Scientist: The target is a UbiC transcription regulator-associated domain-containing protein from Devosiaceae: MAADSEGWGMGLQFEVVDLRTDLICASEMVEGAASPEEAARRVLGIDVFRSGKRQDLVARVYWQRRGEPKNMVRLYSRPYFQ

The starting antibody Fv, numbered sequentially along each chain, is: VH: QVQLQESGPGLVKPSETLSLTCTVSGFSMRPYDLHWVRQAPGKGLEWLGVINNDGGYTYNTPFTSRLTISVDTSKNQFSLKLSSVTAADTAVYYCAREDLTYFAHWGQGTLVTVSS VL: EIVLTQSPDFQSVTPKEKVTITCRASQSVRRRFHWYQQKPDQSPKLLIKHASTLQSGIPSRFSGSGSGTDFTLTINSLEAEDAATYYCQQDYDIPPTFGQGTKLEIK

The two are predicted to dock like this:
């Protein structure tokens, strides 16, 4: 058994911002995802990828372990080599 | 309290390299993409390039052979070098932080004049 | 690259009037579209993000609308401090591009 996301039981939350909607300033907090991609998939309902063309950018996911700088990844609806 | 501030020489000779530094404060650089944008006197805004939070970078096509953007997170700085400058590179240079796709935070800009 | 064309290039306006500035994109940018204000010797200031969302700290007399290729910035009841140049910007594709600007002056 592993901790619920990336660490040992710290309750790491992913803040998922869905860039496909007019409500971009609203975000969804996801707990228990193993990765930013999984967190985004739960919120957006589609598969997502770490690289892609800018026009396929669909989400930003943020997380921060205690004592560390905030992280961000961009997620795309299609892989770069489509 | 988010601040970006450009610094560097205001006068650069033709054919030399323009070198600027943006110093940031009030935020951690890591979750943000950081951009350079310039504005020739009396003209509009021209995007130059970005360094992404993961260390990747992209340059606007006309500048790919002359432009280098780099970052030093230990100094809270990122830099621009533009080689082989001409009078056409005279502009106010801005650094900017990209939030959710838009530029909410800009430096105050620094004028660089390319002249003999 | 995506070209943004603003209209008008220049407008002289009376305080308290309604001002409308338009921007047309050469192809759809969906809602990846933003408006900035720039006063002389100042950096651009974000007004409207994602076509219609007012940036924090911006007066409510500013509003934005549009999607796809046609976008509008509206200033209801213009104030003297609104004299500036206004720029539209898209981030749908690389490079991000800006419109040519609309200069507003107060009569």
């Amino acid at each position: 058994m592993a901790a619920d996301s990336e660490g040992w039981g710290m309750g790491l939350q992913f803040e998922v911002v869905d860039l496909r909607t007019d409500l971009i300033c609203a975000s969804e907090m996801v707990e228990g995802a193993a990765s930013p991609e999984e967190a985004a998939r739960r919120v957006l309902g589609i598969d997502v990828f770490r690289s892609g063309k800018r026009q396929d950018l669909v989400a930003r996911v943020y997380w921060q372990r205690r004592g560390e700088p905030k992280n961000m990844v961009r997620l795309y609806s299609r892989p770069y080599f489509q | 309290q988010v601040q970006l501030q450009e610094s560097g020489p205001g006068l650069v000779k033709p054919s030399e390299t323009l070198s600027l530094t943006c110093t940031v404060s009030g935020f951690s650089m890591r979750p943000y993409d950081l951009h350079w944008v310039r504005q020739a006197p009396g003209k509009g805004l021209e995007w130059l390039g970005v360094i992404n939070n993961d260390g990747g970078y992209t340059y606007n096509t006309p500048f790919t052979s002359r432009l280098t953007i780099s970052v030093d997170t230990s100094k809270n700085q990122f830099s621009l070098k533009l080689s082989s400058v001409t009078a056409a590179d005279t502009a106010v240079y801005y650094c900017a932080r990209e939030d959710l796709t838009y530029f909410a935070h800009w430096g105050q800009g620094t004028l660089v004049t390319v002249s003999s | 690259e995506i070209v943004l064309t603003q209209s008008p290039d220049f407008q002289s306006v009376t305080p308290k009037e309604k001002v409308t500035i338009t921007c047309r994109a050469s192809q759809s940018v969906r809602r990846r579209f933003h408006w900035y204000q720039q006063k002389p010797d100042q950096s651009p200031k974000l007004l409207i993000k994602h076509a219609s969302t007012l940036q924090s700290g911006i007066p409510s007399r500013f509003s934005g609308s549009g999607s796809g290729t046609d976008f509008t910035l509206t200033i209801n009841s213009l104030e003297a401090e609104d004299a500036a140049t206004y720029y539209c910007q898209q981030d749908y594709d690389i490079p991000p591009t800006f419109g040519q600007g609309t200069k507003l002056e107060i009569k």

Colleague: All structures and binding outcomes here are computed, not measured.

Scientist: With H: and L: marking the binder's heavy and light chains, and target residues unprefixed, what does H:Asp33→Glu do?

Colleague: This CDR-H1 aspartate forms salt bridges with Arg60 and Arg74. The edit is predicted to be severely damaging. The variant has no reliable pose, but since the charge is unchanged, the extra methylene probably misplaces the carboxylate.

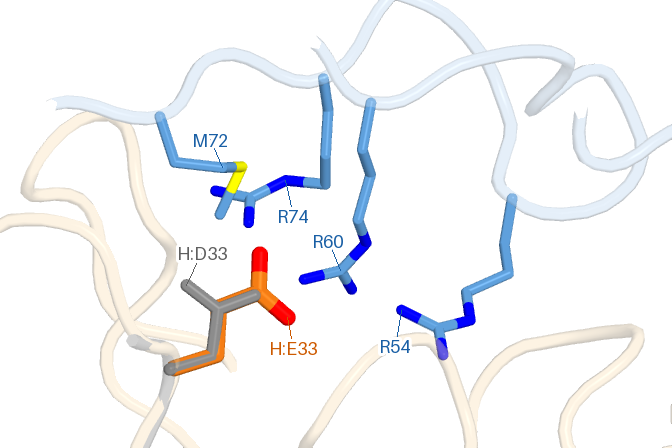
H:Asp33→Glu is overlaid on the starting pose near Arg54, Arg60, Met72 and Arg74, with the old side chain gray, the new orange and target residues blue. Only one of the repeated predictions is pictured each time, with dashes for its possible hydrogen bonds; the text follows the consensus of the predictions, so the two can differ.

Scientist: What about L:Pro96→Phe, in CDR-L3?

Colleague: The proline has no lasting contact with the target. The modelled interaction gets much stronger, and this variant becomes the current lead. Phenylalanine rests against Arg54; either that contact or relief from proline's backbone constraint could be responsible.

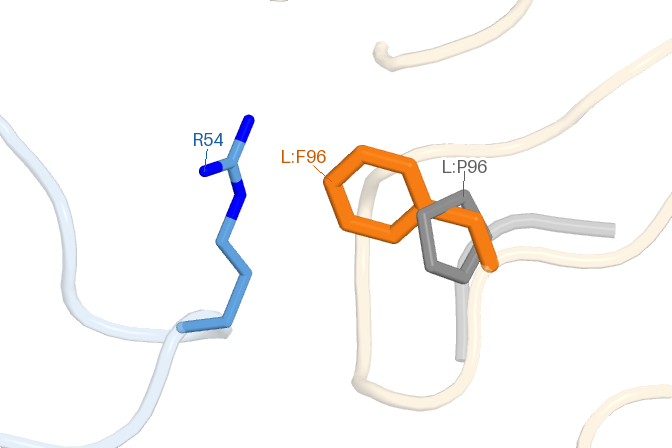
L:Pro96→Phe is shown beside Arg54.

Scientist: And H:Leu100→Gly, in CDR-H3?

Colleague: The leucine lies against Val17. Removing its side chain is predicted to diminish binding sharply. Glycine only grazes Leu19 and Arg60, and L:His50 loses contact with Ile24. The edit likely leaves a hydrophobic surface uncovered and loosens the loop.

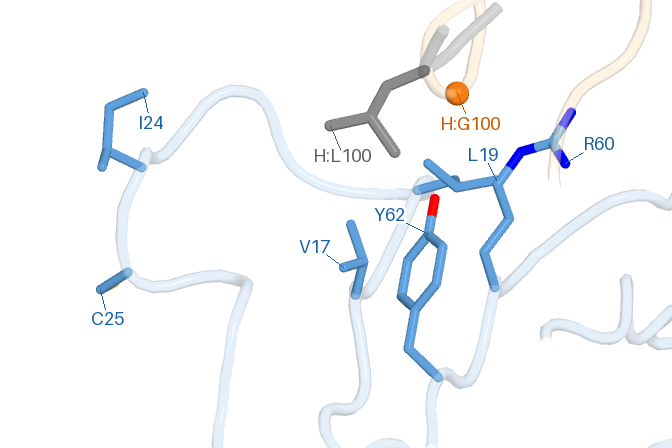
H:Leu100→Gly appears with Val17, Leu19, Ile24 and Arg60.

Scientist: How does L:Ile94→Asp fare?

Colleague: This CDR-L3 isoleucine touches Arg54. The predicted effect is positive, so the edit joins the current lead. Aspartate also touches Arg54, without a steady salt bridge, though its negative charge plausibly suits the arginine better than a hydrocarbon does.

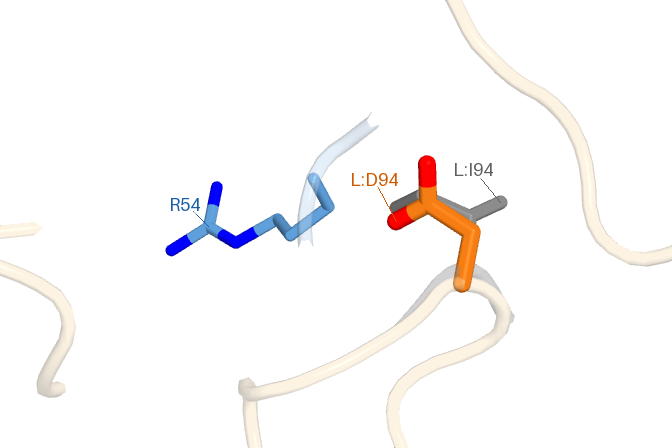
L:Ile94→Asp is drawn next to Arg54.

Scientist: What happens with H:Thr101→Trp?

Colleague: The threonine, in CDR-H3, sits against Leu19. The modelled interaction gets much weaker. Tryptophan still meets Leu19, but H:Leu100 trades Tyr62 for Arg60, Arg54 switches its salt bridge from H:Glu98 to L:Asp94, and L:Arg31 loses its bridge to Asp22. The bulky ring seems to disturb its neighbours.

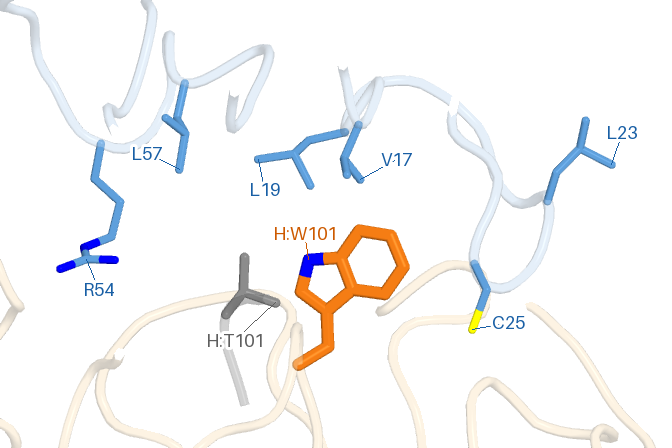
H:Thr101→Trp is shown among Val17, Leu19, Arg54 and Leu57.

Scientist: What does H:Asp33→Leu do?

Colleague: It replaces the acid that pairs with Arg60 and Arg74, and is predicted to be very harmful. Leucine contacts Met72 and Arg74, and the H:Asp99 backbone gains a hydrogen bond to Arg60. However, H:Asn52 and H:Asn53 let go of Arg74, and H:Arg30 leaves Pro69. Nonpolar contact apparently cannot replace two salt bridges.

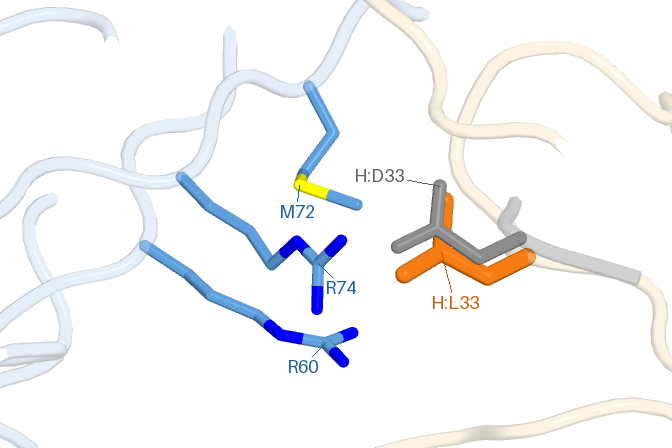
H:Asp33→Leu appears with Arg60, Met72 and Arg74.

Scientist: And H:Asn53→Tyr, in CDR-H2?

Colleague: The asparagine hydrogen-bonds to Arg74 and the Met72 backbone. Here the predicted effect is negative. Tyrosine finds no stable partner, and H:Asp54 loses its salt bridge to Arg74. The ring is probably too large to take the small amide's place.

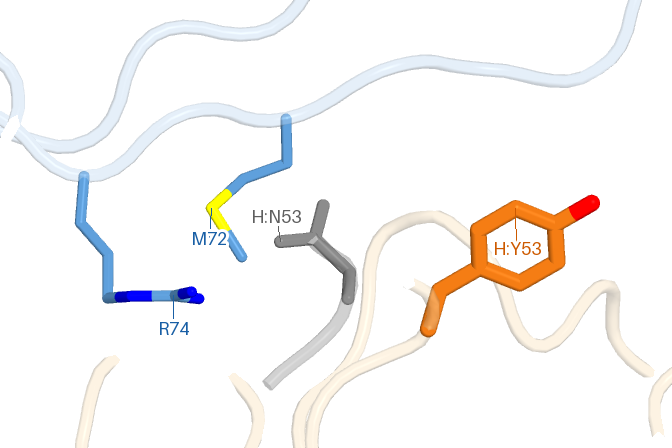
H:Asn53→Tyr is drawn with Met72 and Arg74.

Scientist: How about H:Leu100→Ile?

Colleague: In the current lead, the leucine touches both Val17 and Tyr62. The swap is predicted to be tolerated, without a gain, so leucine stays. Isoleucine keeps only Val17. The H:Asp99 backbone gains a hydrogen bond to Arg60, while the links from L:Arg31 to Asp22 and L:Arg32 to Leu57 drop out. Covering Val17 may be what matters most here.

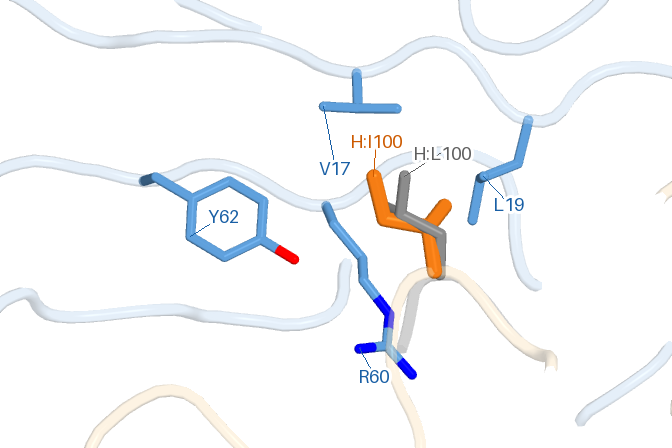
H:Leu100→Ile is shown with Val17, Leu19, Arg60 and Tyr62.

Scientist: And H:Leu100→Phe?

Colleague: Starting from the same Val17 and Tyr62 contacts, predicted binding is about unchanged, and leucine again stays. Phenylalanine meets both, and its backbone hydrogen-bonds to Arg60. The site appears to accept hydrophobic side chains of several shapes.

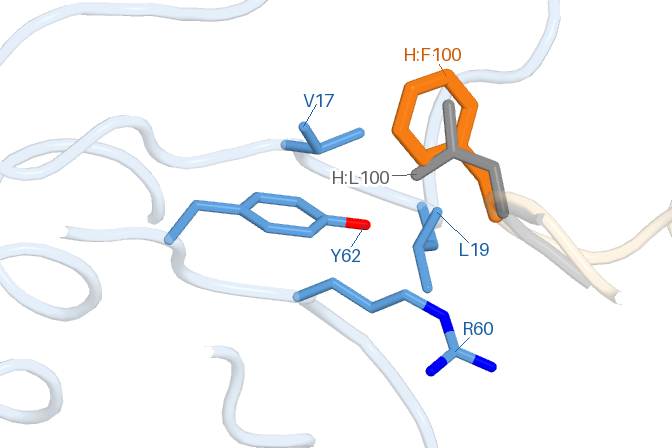
H:Leu100→Phe appears among Val17, Leu19, Arg60 and Tyr62.

Scientist: What comes of H:Asn52→Phe?

Colleague: This CDR-H2 asparagine lies against Arg74. The edit is predicted to boost binding and is carried into the current lead. Phenylalanine keeps that contact, and the H:Leu100 backbone gains a hydrogen bond to Arg60. An aromatic face may offer Arg74 broader packing or a cation–π interaction.

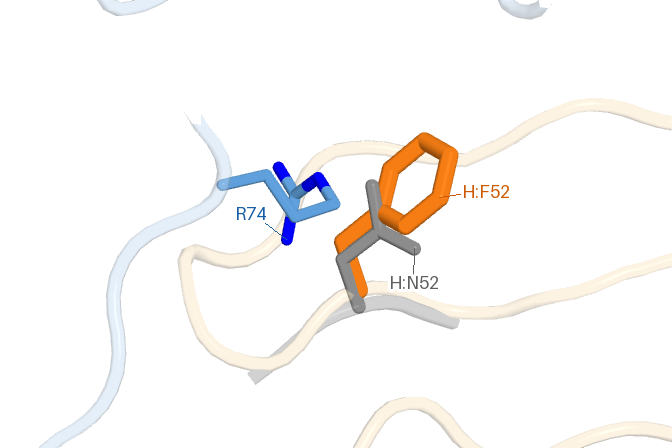
H:Asn52→Phe is drawn beside Arg74.

Scientist: What about H:Asn53→Asp?

Colleague: The amide bonds to Arg74 and the Met72 backbone. With the acid, the modelled interaction gets weaker. Aspartate only brushes Arg74, and H:Arg30 loses Pro69. Although similar in size to asparagine, aspartate cannot donate a side-chain hydrogen bond, which the target's backbone may need.

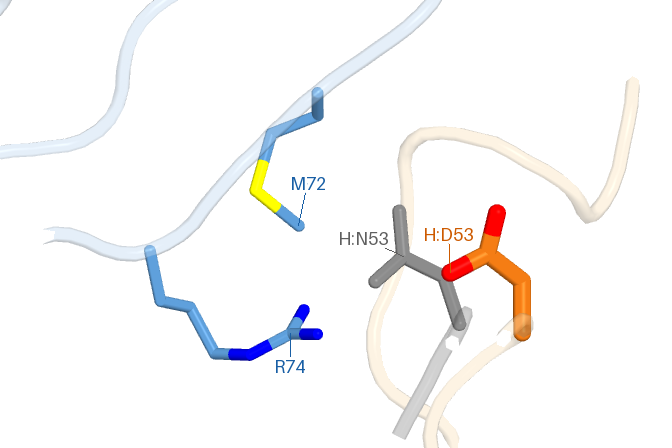
H:Asn53→Asp is shown with Met72 and Arg74.

Scientist: And H:Arg30→Gln, in CDR-H1?

Colleague: The arginine rests on Pro69 and Asn71. The edit is predicted to be harmless but no improvement, and is not kept. Glutamine retains Pro69 and hydrogen-bonds to Asn71, suggesting that the positive charge is dispensable.

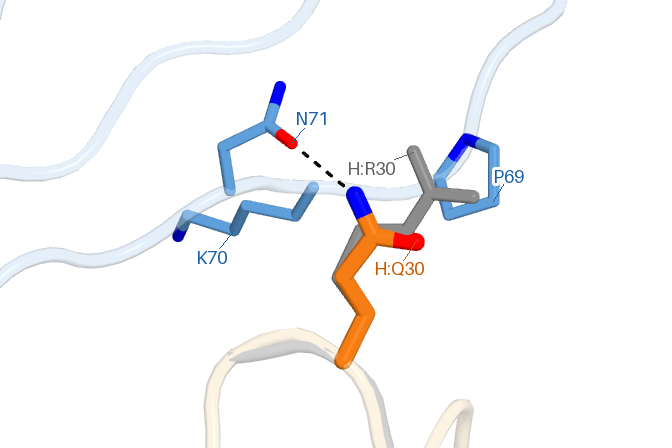
H:Arg30→Gln appears alongside Pro69, Lys70 and Asn71.

Scientist: How does H:Glu98→Trp turn out?

Colleague: This CDR-H3 glutamate forms salt bridges with Arg54 and Arg60. The predicted effect is strongly negative. No trustworthy pose emerges, so the new contacts are unknown; lost charge pairing and added bulk could both contribute.

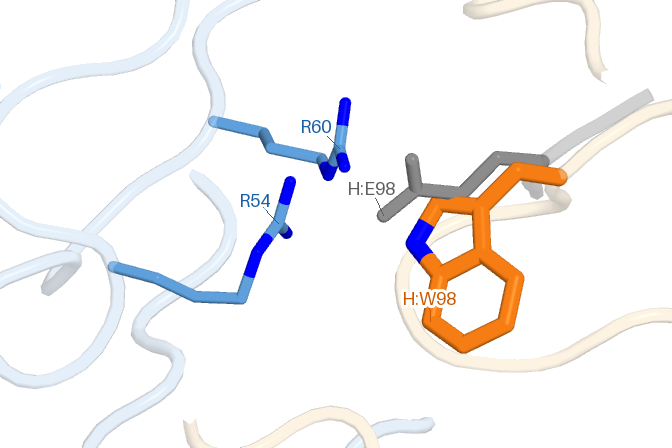
H:Glu98→Trp is drawn with Arg54 and Arg60.

Scientist: What does L:Tyr92→Phe change?

Colleague: The tyrosine, in CDR-L3, lies against Gln55, and their backbones share a hydrogen bond. The modelled interaction holds about level, so tyrosine remains. Phenylalanine preserves both contacts, though H:Arg30 slips off Asn71. The hydroxyl seems to add little.

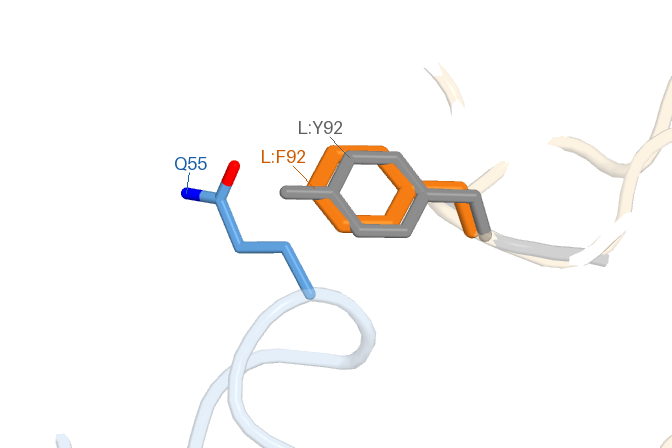
L:Tyr92→Phe is shown next to Gln55.

Scientist: And L:Thr53→Met, in CDR-L2?

Colleague: The threonine hardly reaches Ile24. The predicted effect is neutral, and the current lead stands. Methionine settles against Ile24, while H:Arg30 loses Asn71. Extra packing here may simply be worth little.

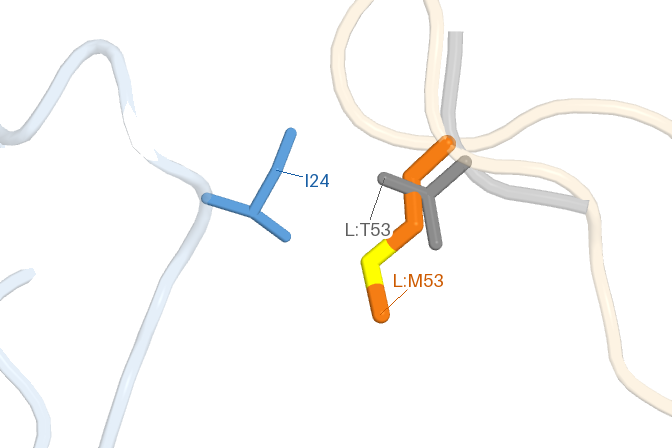
L:Thr53→Met appears beside Ile24.

Scientist: What happens with H:Thr101→Asp?

Colleague: This replaces the threonine touching Leu19, and is predicted to be harmful. Aspartate leaves Leu19 for salt bridges with Arg54 and Arg60, and L:Arg30 gains a hydrogen bond to the Arg20 backbone. Meanwhile, H:Pro31 loses Tyr62, H:Leu100 loses its backbone bond to Arg60, and L:Asp91 no longer packs against Arg54. The new charge pairs probably fail to repay that disruption.

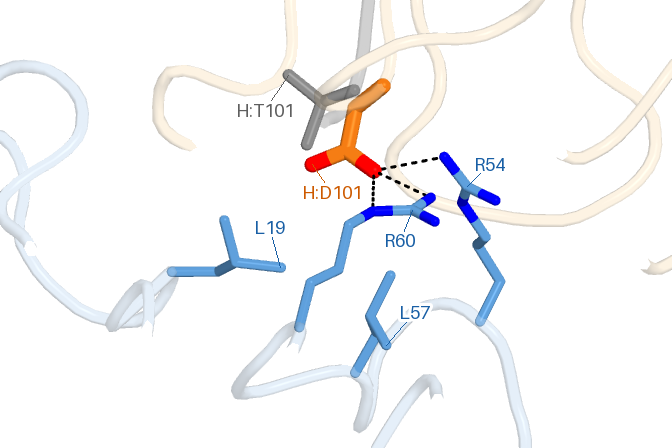
H:Thr101→Asp is drawn among Leu19, Arg54, Leu57 and Arg60.

Scientist: How about L:Phe96→Gln?

Colleague: The phenylalanine rests against Arg54. Glutamine is predicted to be tolerated, with no advantage, so phenylalanine stays. The new side chain only skims Arg54, and H:Arg30 loses Asn71. The earlier gain may therefore owe more to replacing proline than to adding a ring.

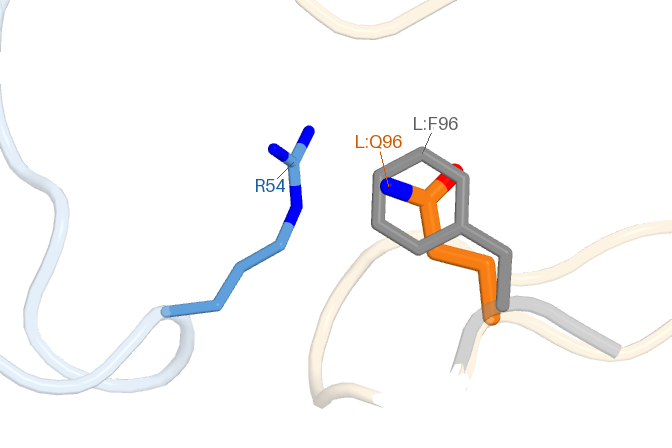
L:Phe96→Gln is shown with Arg54.

Scientist: And L:His50→Val?

Colleague: This CDR-L2 histidine touches Cys25 in the current lead. Predicted binding stays much the same, and the edit is not adopted. Valine contacts Ile24 instead, perhaps exchanging one modest contact for another.

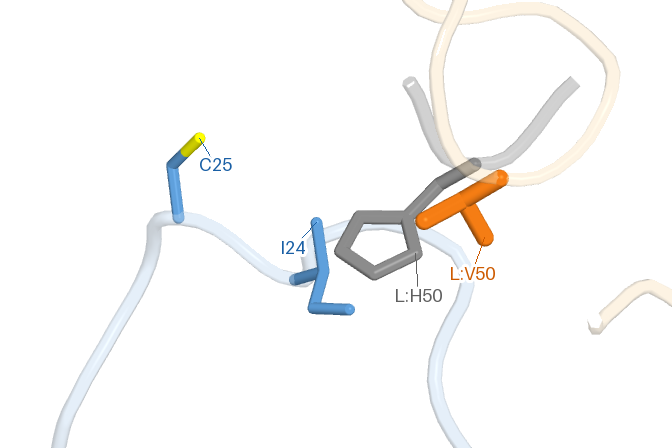
L:His50→Val appears with Ile24 and Cys25.

Scientist: Which variant is best overall?

Colleague: The one carrying H:Asn52→Phe + L:Ile94→Asp + L:Pro96→Phe. Its modelled interaction is much stronger than the starting design's, and its interface is predicted with confidence. Its sequence is: VH: QVQLQESGPGLVKPSETLSLTCTVSGFSMRPYDLHWVRQAPGKGLEWLGVIFNDGGYTYNTPFTSRLTISVDTSKNQFSLKLSSVTAADTAVYYCAREDLTYFAHWGQGTLVTVSS VL: EIVLTQSPDFQSVTPKEKVTITCRASQSVRRRFHWYQQKPDQSPKLLIKHASTLQSGIPSRFSGSGSGTDFTLTINSLEAEDAATYYCQQDYDDPFTFGQGTKLEIK

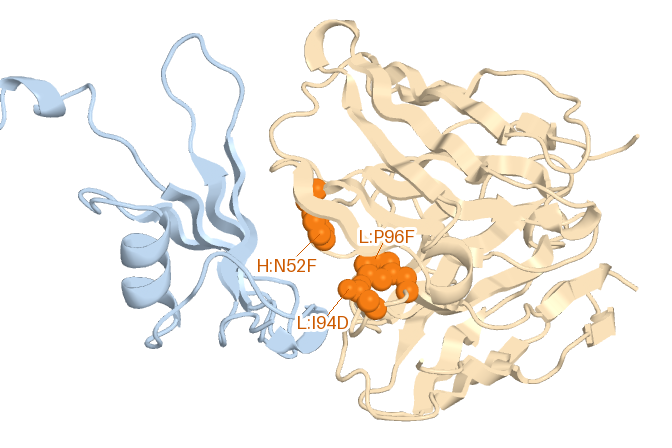
The whole final complex shows the target in pale blue and the binder in pale orange, with side chains that differ from the start as orange spheres.

Scientist: So what does this target want from a binder?

Colleague: The predictions favor precisely placed acids facing Arg54, Arg60 and Arg74. H:Asp33 and H:Glu98 appear to carry the interface, each bridging two arginines. Around them, the preference is for an aromatic ring at H:52, a small hydrogen-bonding amide at H:53, aspartate at L:94, and phenylalanine or glutamine at L:96. The target's hydrophobic patch is best served by a sizeable nonpolar residue at H:100 over Val17 and a compact, uncharged one at H:101 beside Leu19. Positions H:30, L:50, L:53 and L:92 look more permissive, though each judgment rests on one edit.

The predictions argue against lengthening or neutralizing H:Asp33, placing tryptophan at H:98 or H:101, glycine at H:100 or tyrosine at H:53, and keeping proline at L:96. They also disfavor aspartate at H:53 and H:101: even near arginines, an added acid seems to help only where it preserves the existing packing and hydrogen bonds.